# Designing a nanobody against an RRM domain from Osteoglossocephalai

The target is an RRM domain-containing protein from Osteoglossocephalai, and the sequence used here may be one domain of it. RRM domains are best known for binding RNA.

Target sequence: MNSNTHVIQVTNVSPSTTSEQMRTLFGFLGTIEELKLFPPDDSPLPVTSRVCFVKFLEAESVGVSQHLTNTVFVDRALIVVPFAEAKQPARVACS

The binder is a nanobody, a single antibody domain that reaches its target mainly through three loops, CDR1, CDR2 and CDR3. Residues are numbered sequentially along each chain shown, not by an antibody scheme.

Starting nanobody: QVQLVESGGGLVQAGGTLKLSCAASGSISSFFIMAWYRQAPGKQRELVASILRSGSTYYADSVKGRFTISKDNAENTLYLRMNSLKPEDTAVYYCKALDSTRRDHDVYWGQGTQVTVSS

In silico complex, binder last:
Amino acid sequence: MNSNTHVIQVTNVSPSTTSEQMRTLFGFLGTIEELKLFPPDDSPLPVTSRVCFVKFLEAESVGVSQHLTNTVFVDRALIVVPFAEAKQPARVACS
Amino acid sequence: QVQLVESGGGLVQAGGTLKLSCAASGSISSFFIMAWYRQAPGKQRELVASILRSGSTYYADSVKGRFTISKDNAENTLYLRMNSLKPEDTAVYYCKALDSTRRDHDVYWGQGTQVTVSS
């Protein structure tokens, strides 16, 4: 468990789900700084599921989002977990 | 389709309390999430608080500790209790719901209720 992150990974996302649908859903849980859906909306790639990453302004949103795990969205239950940020900007105290 | 109707807004002095209601025309127990948004004049609509089907809640920092979101599935109503109101809370407050159990992912908005907090 790591509640320090501002990013969630959402898996078991229906291949018919769009990035706008994901943004609508997770926008209920906080201000979204970044959202990426793989494959992207316009990909012709035939897949059985998609993966979405959402970065929230506030880390509190990560904890609340995890309560969506096992909830059916579109046609299948989402899996929402915290995701360690690959590159988190250092917070530097400026004087 | 479900309709959402807000009520309970009005004029209140700073430091006062209001309780907003959002009555749904159908069952709210299946909604994925319900939320309150607000829009002050000249500003974009912003999320105030949300409540998941599980009962878990989220609050914007600007209202945390002062506002409480809740719902009553038997009455099909979402509530926002607002304490310690500030002039900065002046806005039209909107109820929003997401029903992901349907294929078309219906998003429902209410028409809004005005809250005015005078100093």
């Amino acid at each position: 468990m790591n509640s320090n992150t501002h990013v969630i990974q959402v898996t078991n996302v229906s291949p018919s789900t769009t990035s706008e649908q994901m943004r609508t859903l997770f926008g209920f849980l906080g201000t979204i700084e970044e959202l990426k859906l793989f494959p992207p909306d316009d990909s012709p790639l035939p897949v059985t599921s998609r993966v979405c990453f959402v970065k929230f302004l506030e880390a509190e949103s990560v904890g609340v989002s995890q309560h969506l795990t096992n909830t059916v969205f579109v046609d299948r239950a989402l899996i929402v977990v915290p995701f360690a940020e690959a590159k988190q900007p250092a917070r530097v105290a400026c004087s | 389709q479900v309709q959402l109707v807000e009520s309970g807004g009005g004029l209140v002095q700073a430091g006062g309390t209001l309780k907003l209601s959002c009555a749904a025309s159908g069952s709210i127990s299946s909604f994925f999430i319900m939320a309150w948004y607000r829009q002050a004049p000249g500003k974009q609509r912003e999320l105030v608080a949300s409540i998941l089907r599980s009962g878990s809640t989220y609050y914007a920092d600007s209202v945390k500790g002062r506002f409480t979101i809740s719902k009553d599935n038997a009455e099909n109503t979402l509530y926002l209790r607002m304490n310690s109101l500030k002039p900065e809370d002046t806005a039209v407050y909107y109820c929003k719901a997401l029903d992901s159990t349907r294929r078309d992912h219906d998003v429902y908005w209410g028409q809004g209720t005005q809250v005015t907090v005078s100093s």

Everything below is computed, not measured: the complexes are predicted structures, and each binding effect is inferred from how the predicted interface is rated. Whether any of these designs binds in reality is unknown.

The starting design sits on a largely nonpolar surface of the target. In CDR1, Phe32 covers target residues Leu25, Thr71, Val72 and Phe73, while Ile33 and Ala35 touch target Phe28. In CDR2, Ser50 hydrogen-bonds to the backbone of Phe28, Leu52 rests among Leu29, Val64, His67 and Leu68, and Tyr58 reaches Leu29, Gly30, Val64 and Glu58. In CDR3, Leu98 lies against Leu25 and Phe28, and His105 meets Gln21 and Phe73. At the edge, the binder's framework Lys64 forms a salt bridge with target Glu60, while its Asp61 sits near Glu58 and Glu60, a like-charge neighborhood.

Each design below changes one residue of the template, the best design so far. The starting nanobody is the first template.

## Ser56Thr

With the template as the baseline, Ser56Thr is predicted to keep affinity for the target about level. Residue 56 is in CDR2, where the template's serine both touches target His67 and hydrogen-bonds to it. Threonine keeps the touch but loses the hydrogen bond, and Phe32 in CDR1 also gives up its contact with Val72. Threonine's extra methyl group may offset some of this, but the contacts do not settle why the result is so even. The template stays as it was.

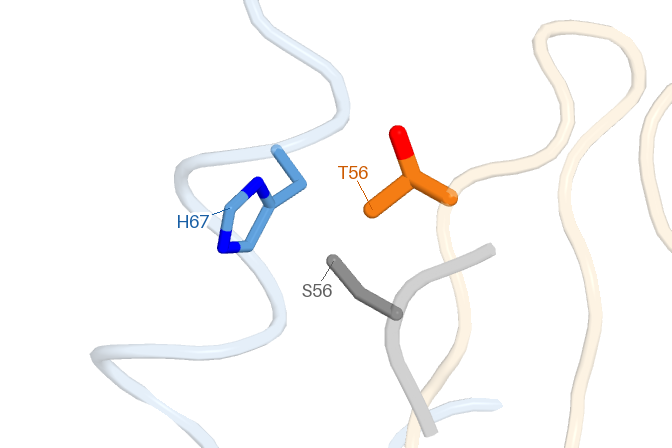
Close-up of Ser56Thr beside target His67, with the old side chain in gray, the new one in orange and the target residue in blue. Dashes in these pictures mark polar contacts in a single prediction; a bond that most other predictions lack is treated as absent in the text.

## Leu98Asn

In our computational screen, Leu98Asn is predicted to weaken binding by a large margin. Leu98 is in CDR3, and in the template it fits against target Leu25 and Phe28, both nonpolar. With asparagine, the model does not settle on a trustworthy placement, so no replacement contacts can be read. A likely reason is polarity: asparagine's amide is a poor match for a greasy leucine and an aromatic ring. The template is unchanged.

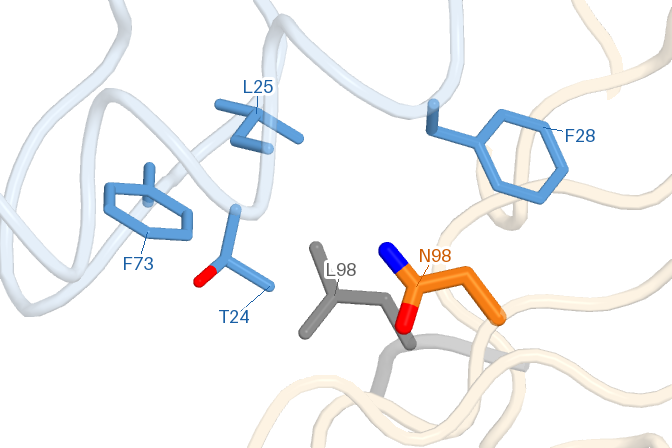
Close-up of Leu98Asn with target residues Thr24, Leu25, Phe28 and Phe73.

## Tyr58Gly

Against the template, the Tyr58Gly variant is predicted to lose on affinity, plainly though not drastically. Tyr58, in CDR2, does two jobs: its side chain lies against target Leu29, Gly30 and Val64, and it hydrogen-bonds to target Glu58. Glycine has no side chain to do either, which probably explains the drop. The complex is no longer placed with confidence, so its own contacts cannot be listed. The template carries on with tyrosine.

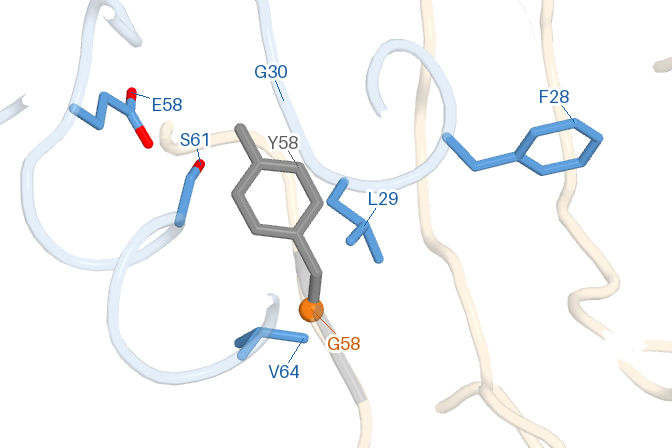
Close-up of Tyr58Gly, with the variant laid onto the earlier design's pose, and target residues Phe28, Leu29, Gly30, Glu58, Ser61 and Val64.

## Ala35His

In silico, the Ala35His variant's affinity is predicted to decline sharply relative to the template. Ala35 is at the end of CDR1, where its small methyl side chain touches target Phe28. Histidine is both much larger and more polar, and either property could disturb a spot that held only a methyl group; this design cannot separate them. The model gives no dependable arrangement of the variant on the target. Alanine stays in the template.

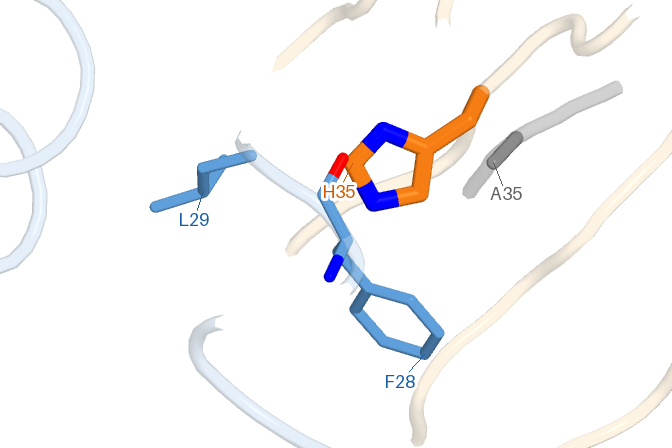
Close-up of Ala35His with target residues Phe28 and Leu29.

## Tyr58Asn

With the template as the baseline, Tyr58Asn is predicted to lower affinity for the target, a plain loss. This is the same CDR2 position as in the glycine design, where tyrosine contacts Leu29, Gly30 and Val64 and hydrogen-bonds to target Glu58. Asparagine can still form hydrogen bonds, but it is shorter and lacks the aromatic ring. That missing ring is a reasonable explanation, and it fits the glycine result too. Again the predicted pose is too uncertain to read contacts from. The template does not change.

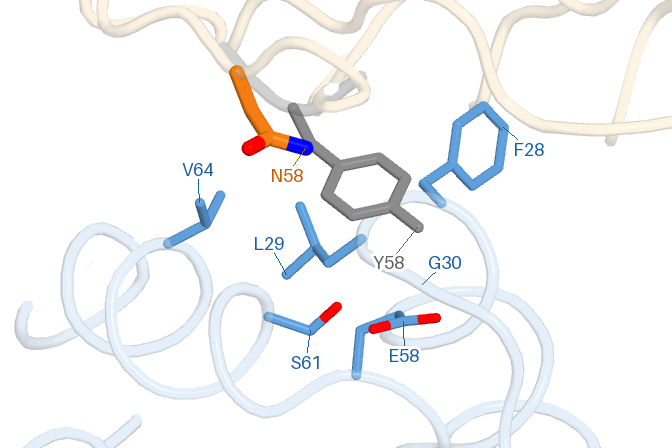
Close-up of Tyr58Asn with target residues Phe28, Leu29, Gly30, Glu58, Ser61 and Val64.

## Ser100Leu

In our computational screen, Ser100Leu is predicted to leave binding roughly unchanged. Ser100 is in CDR3, and in the template it only grazes target Phe73. Leucine makes a fuller nonpolar contact with that ring, but Phe32 in CDR1 loses its touch on Val72. The gain and the loss may cancel, though contacts alone cannot prove it. The template keeps serine.

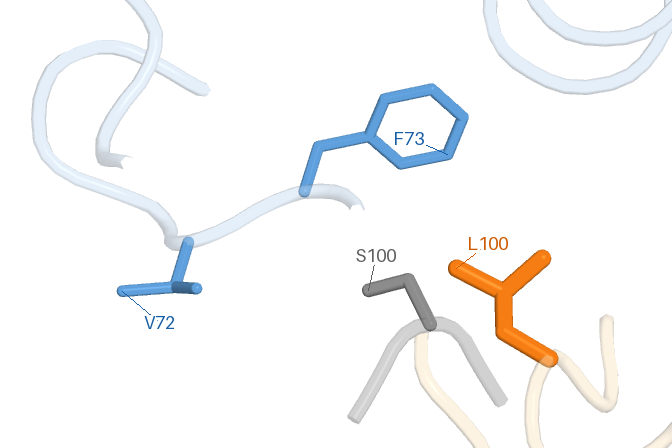
Close-up of Ser100Leu with target residues Val72 and Phe73.

## Ser50Glu

Against the template, the Ser50Glu variant is predicted to lose on affinity, and heavily. Ser50 is in CDR2, where its side chain hydrogen-bonds to the backbone of target Phe28. Glutamate is larger and negatively charged, and the neighborhood includes nonpolar Phe28, Leu29 and Val64. Placing a charge there is probably costly. The model finds no reliable pose, so whether any hydrogen bond survives is unknown. The template still has serine here.

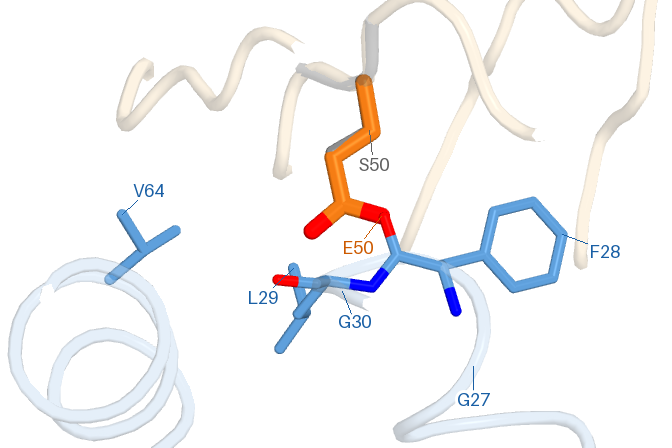
Close-up of Ser50Glu, with the variant laid onto the earlier design's pose, and target residues Gly27, Phe28, Leu29, Gly30 and Val64.

## Leu98Val

In silico, the Leu98Val variant's affinity is predicted to fall far below the template's. Leu98 in CDR3 covers target Leu25 and Phe28. Valine is nonpolar as well, so polarity cannot explain this result; valine is shorter, and may fill the space less well. The variant's placement is not predicted with confidence, which leaves that reading an inference. Leucine remains.

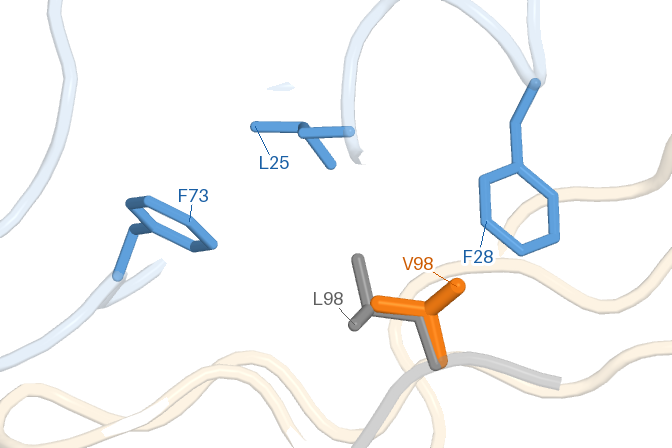
Close-up of Leu98Val, with the variant laid onto the earlier design's pose, and target residues Leu25, Phe28 and Phe73.

## Ser50Phe

With the template as the baseline, Ser50Phe is predicted to raise affinity for the target, a plain gain. The serine's hydrogen bond to the backbone of Phe28 disappears. In its place, the phenylalanine ring contacts target Leu29, Val64, His67 and Leu68. A large nonpolar side chain suits this mostly nonpolar group, and that broader contact probably outweighs the lost hydrogen bond. Ser50Phe is carried forward, and the template now has Phe50.

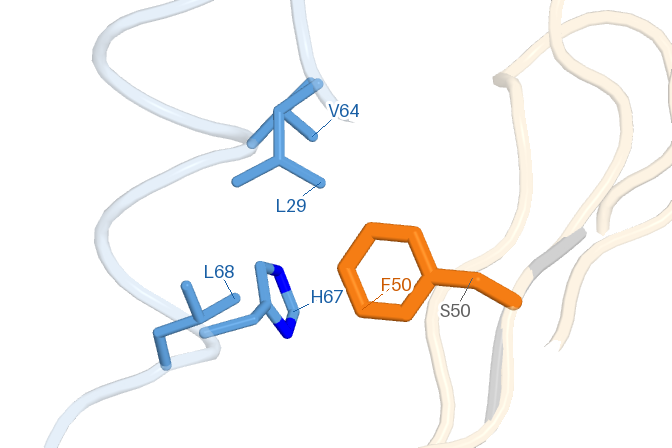
Close-up of Ser50Phe, with the old binder laid onto the new pose, and target residues Leu29, Val64, His67 and Leu68.

## Ala35Val

In our computational screen, Ala35Val is predicted to strengthen binding by a large margin. Residue 35, in CDR1, touches target Phe28 both before and after the edit. Valine simply offers that ring more nonpolar surface than alanine, and the binder's Val107 in CDR3 now touches Phe28 too. The added nonpolar contact is a plausible cause, though the contacts look modest beside the size of the gain. The edit is kept, so the template now carries Phe50 and Val35.

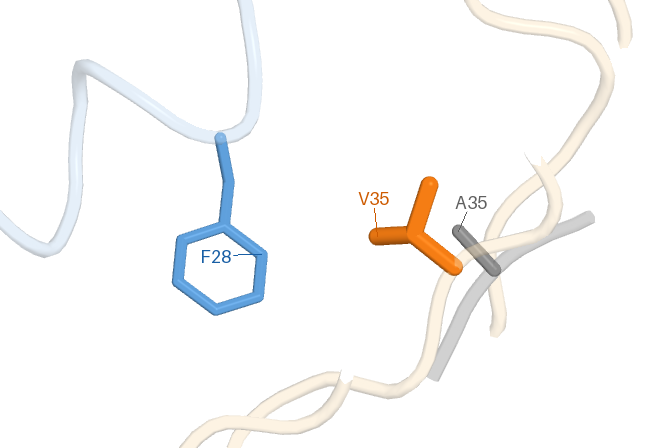
Close-up of Ala35Val with target residue Phe28.

## Leu98Ile

Against the template, the Leu98Ile variant is predicted to lose on affinity by a wide margin. Leu98 still lies against target Leu25 and Phe28 in the new template. Isoleucine has the same number of atoms as leucine and is just as nonpolar, but it branches closer to the backbone. Side-chain shape therefore seems to matter here, beyond size and greasiness. No confident placement emerges, so the details stay open. The template keeps Leu98.

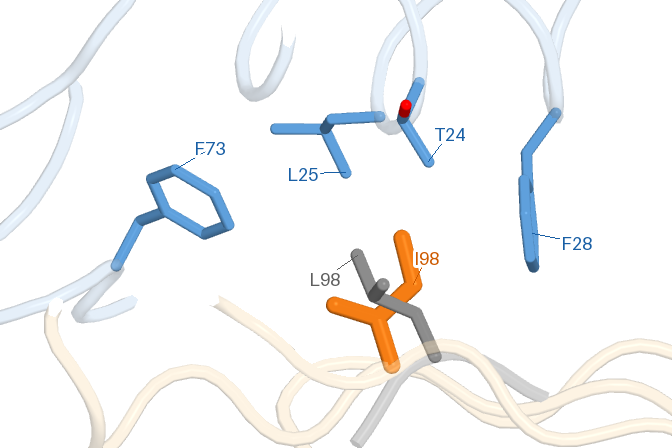
Close-up of Leu98Ile with target residues Thr24, Leu25, Phe28 and Phe73.

## Tyr58Lys

In silico, the Tyr58Lys variant's affinity is predicted to decline steeply relative to the template. In the current template, Tyr58 in CDR2 contacts target Val64 and His67. Lysine keeps only His67. It swaps an aromatic ring for a flexible, positively charged chain, which is probably a poor trade beside a valine. Although the target has acidic residues in this region, no salt bridge from Lys58 is modelled. Tyrosine stays in the template.

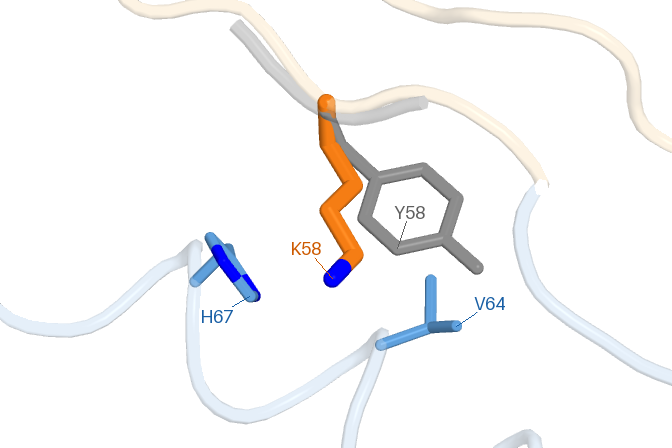
Close-up of Tyr58Lys with target residues Val64 and His67.

## Phe50Tyr

With the template as the baseline, Phe50Tyr is predicted to lower affinity for the target, a plain loss. Phe50 in CDR2 contacts Leu29, Val64, His67 and Leu68. Tyrosine keeps Leu29 and Leu68 and gains a hydrogen bond to the backbone of Val64, but loses its side-chain packing against Val64 and His67. The added polar hydroxyl seems to cost more nonpolar contact than its hydrogen bond returns. The template retains Phe50.

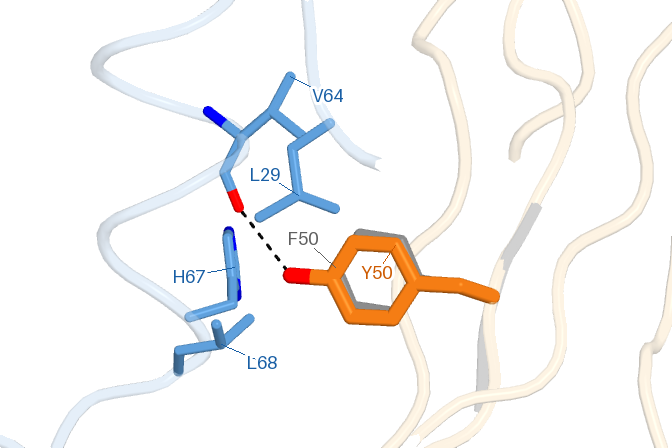
Close-up of Phe50Tyr with target residues Leu29, Val64, His67 and Leu68.

## Phe32Gly

In our computational screen, Phe32Gly is predicted to weaken binding severely. Phe32 in CDR1 has one of the widest footprints in the template, touching target Leu25, Leu68, Thr71, Val72 and Phe73. Glycine removes the whole side chain, and losing that much nonpolar contact is the likely reason for the fall. The variant has no pose worth trusting. The template is unchanged.

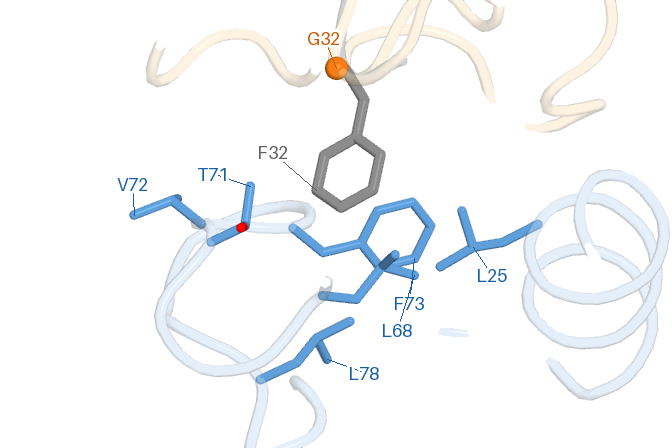
Close-up of Phe32Gly, with the variant laid onto the earlier design's pose, and target residues Leu25, Leu68, Thr71, Val72, Phe73 and Leu78.

## Leu98Val on the current template

Against the template, the Leu98Val variant is predicted to lose heavily on affinity. This is the same edit as before, now made alongside Phe50 and Val35. Leu98 again covers target Leu25 and Phe28, and again the valine version gets no confident placement. Valine's smaller size remains a sensible explanation, and the changes at 50 and 35 do not rescue it. Leucine stays.

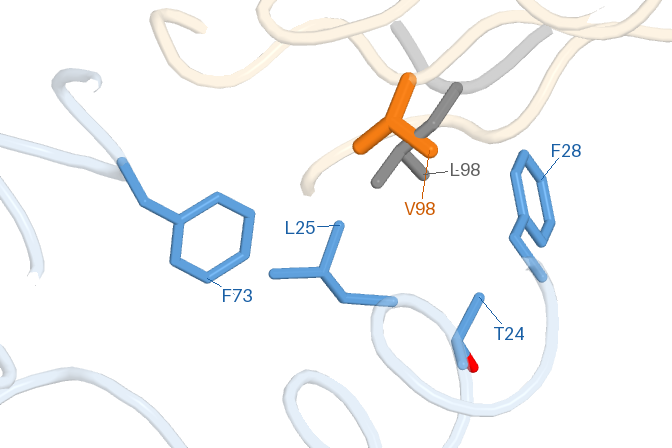
Close-up of Leu98Val on the newer template, with target residues Thr24, Leu25, Phe28 and Phe73.

## Ser100Asp

In silico, the Ser100Asp variant's affinity is predicted to improve plainly over the template. In this template, Ser100 in CDR3 rests against target Phe73. Aspartate keeps that contact and adds a hydrogen bond from its side chain to the backbone of Val74. That extra polar link is the probable source of the gain. The edit is carried forward.

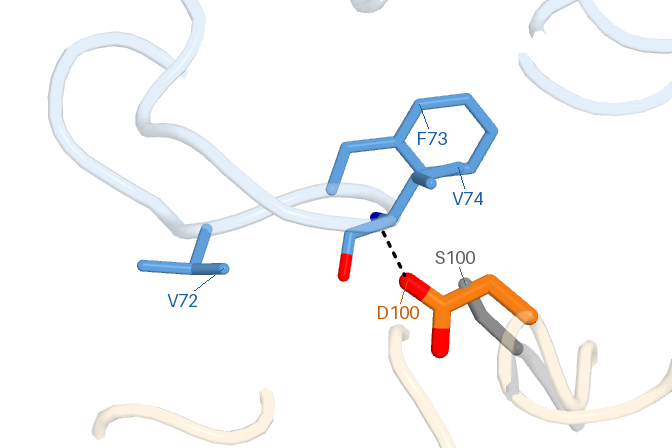
Close-up of Ser100Asp with target residues Val72, Phe73 and Val74.

## The final design

The best design overall combines Ser50Phe, Ala35Val and Ser100Asp. It is predicted to bind far better than the starting nanobody, and its modelled interface is confident.

Final nanobody: QVQLVESGGGLVQAGGTLKLSCAASGSISSFFIMVWYRQAPGKQRELVAFILRSGSTYYADSVKGRFTISKDNAENTLYLRMNSLKPEDTAVYYCKALDDTRRDHDVYWGQGTQVTVSS

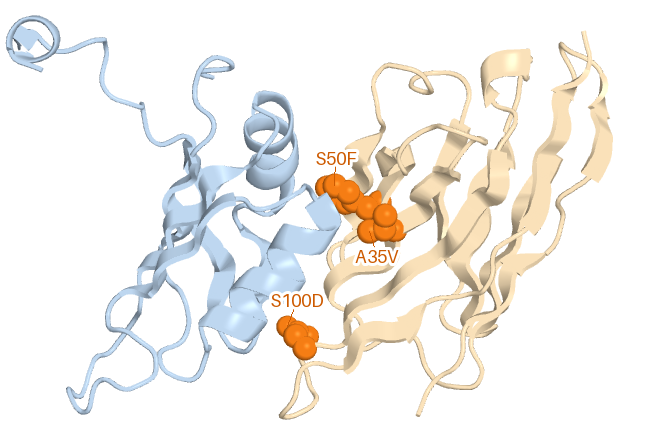
The whole final complex, with the target in pale blue, the binder in pale orange and the side chains that differ from the start as orange spheres.

## What this target wants from a binder

The predictions favor a nonpolar, aromatic-rich binding face centered on target Phe28 and its neighbors, with polar groups placed where the target's backbone can meet them.

Position 98 calls for leucine: asparagine, valine and isoleucine all fare far worse, so a nonpolar side chain is not enough by itself. Position 32 needs a substantial side chain; phenylalanine serves well, but only glycine was tried against it. Position 50 favors phenylalanine over serine and tyrosine, and a negative charge there looks harmful. Position 35 favors valine over alanine, while histidine does badly. That histidine was tried before Phe50 was in place, so the two templates differ.

Position 58 favors tyrosine; glycine, asparagine and lysine all lose. Position 100 tolerates leucine and gains from aspartate, although those two were tried on different templates and never directly compared. Position 56 appears forgiving, on the evidence of one conservative edit.

The things to avoid are trimming the large side chains at 32 and 58, reshaping Leu98, and putting charge at position 50. Aspartate at 100 shows that charge is not ruled out everywhere: it is predicted to help where it finds a hydrogen-bonding partner.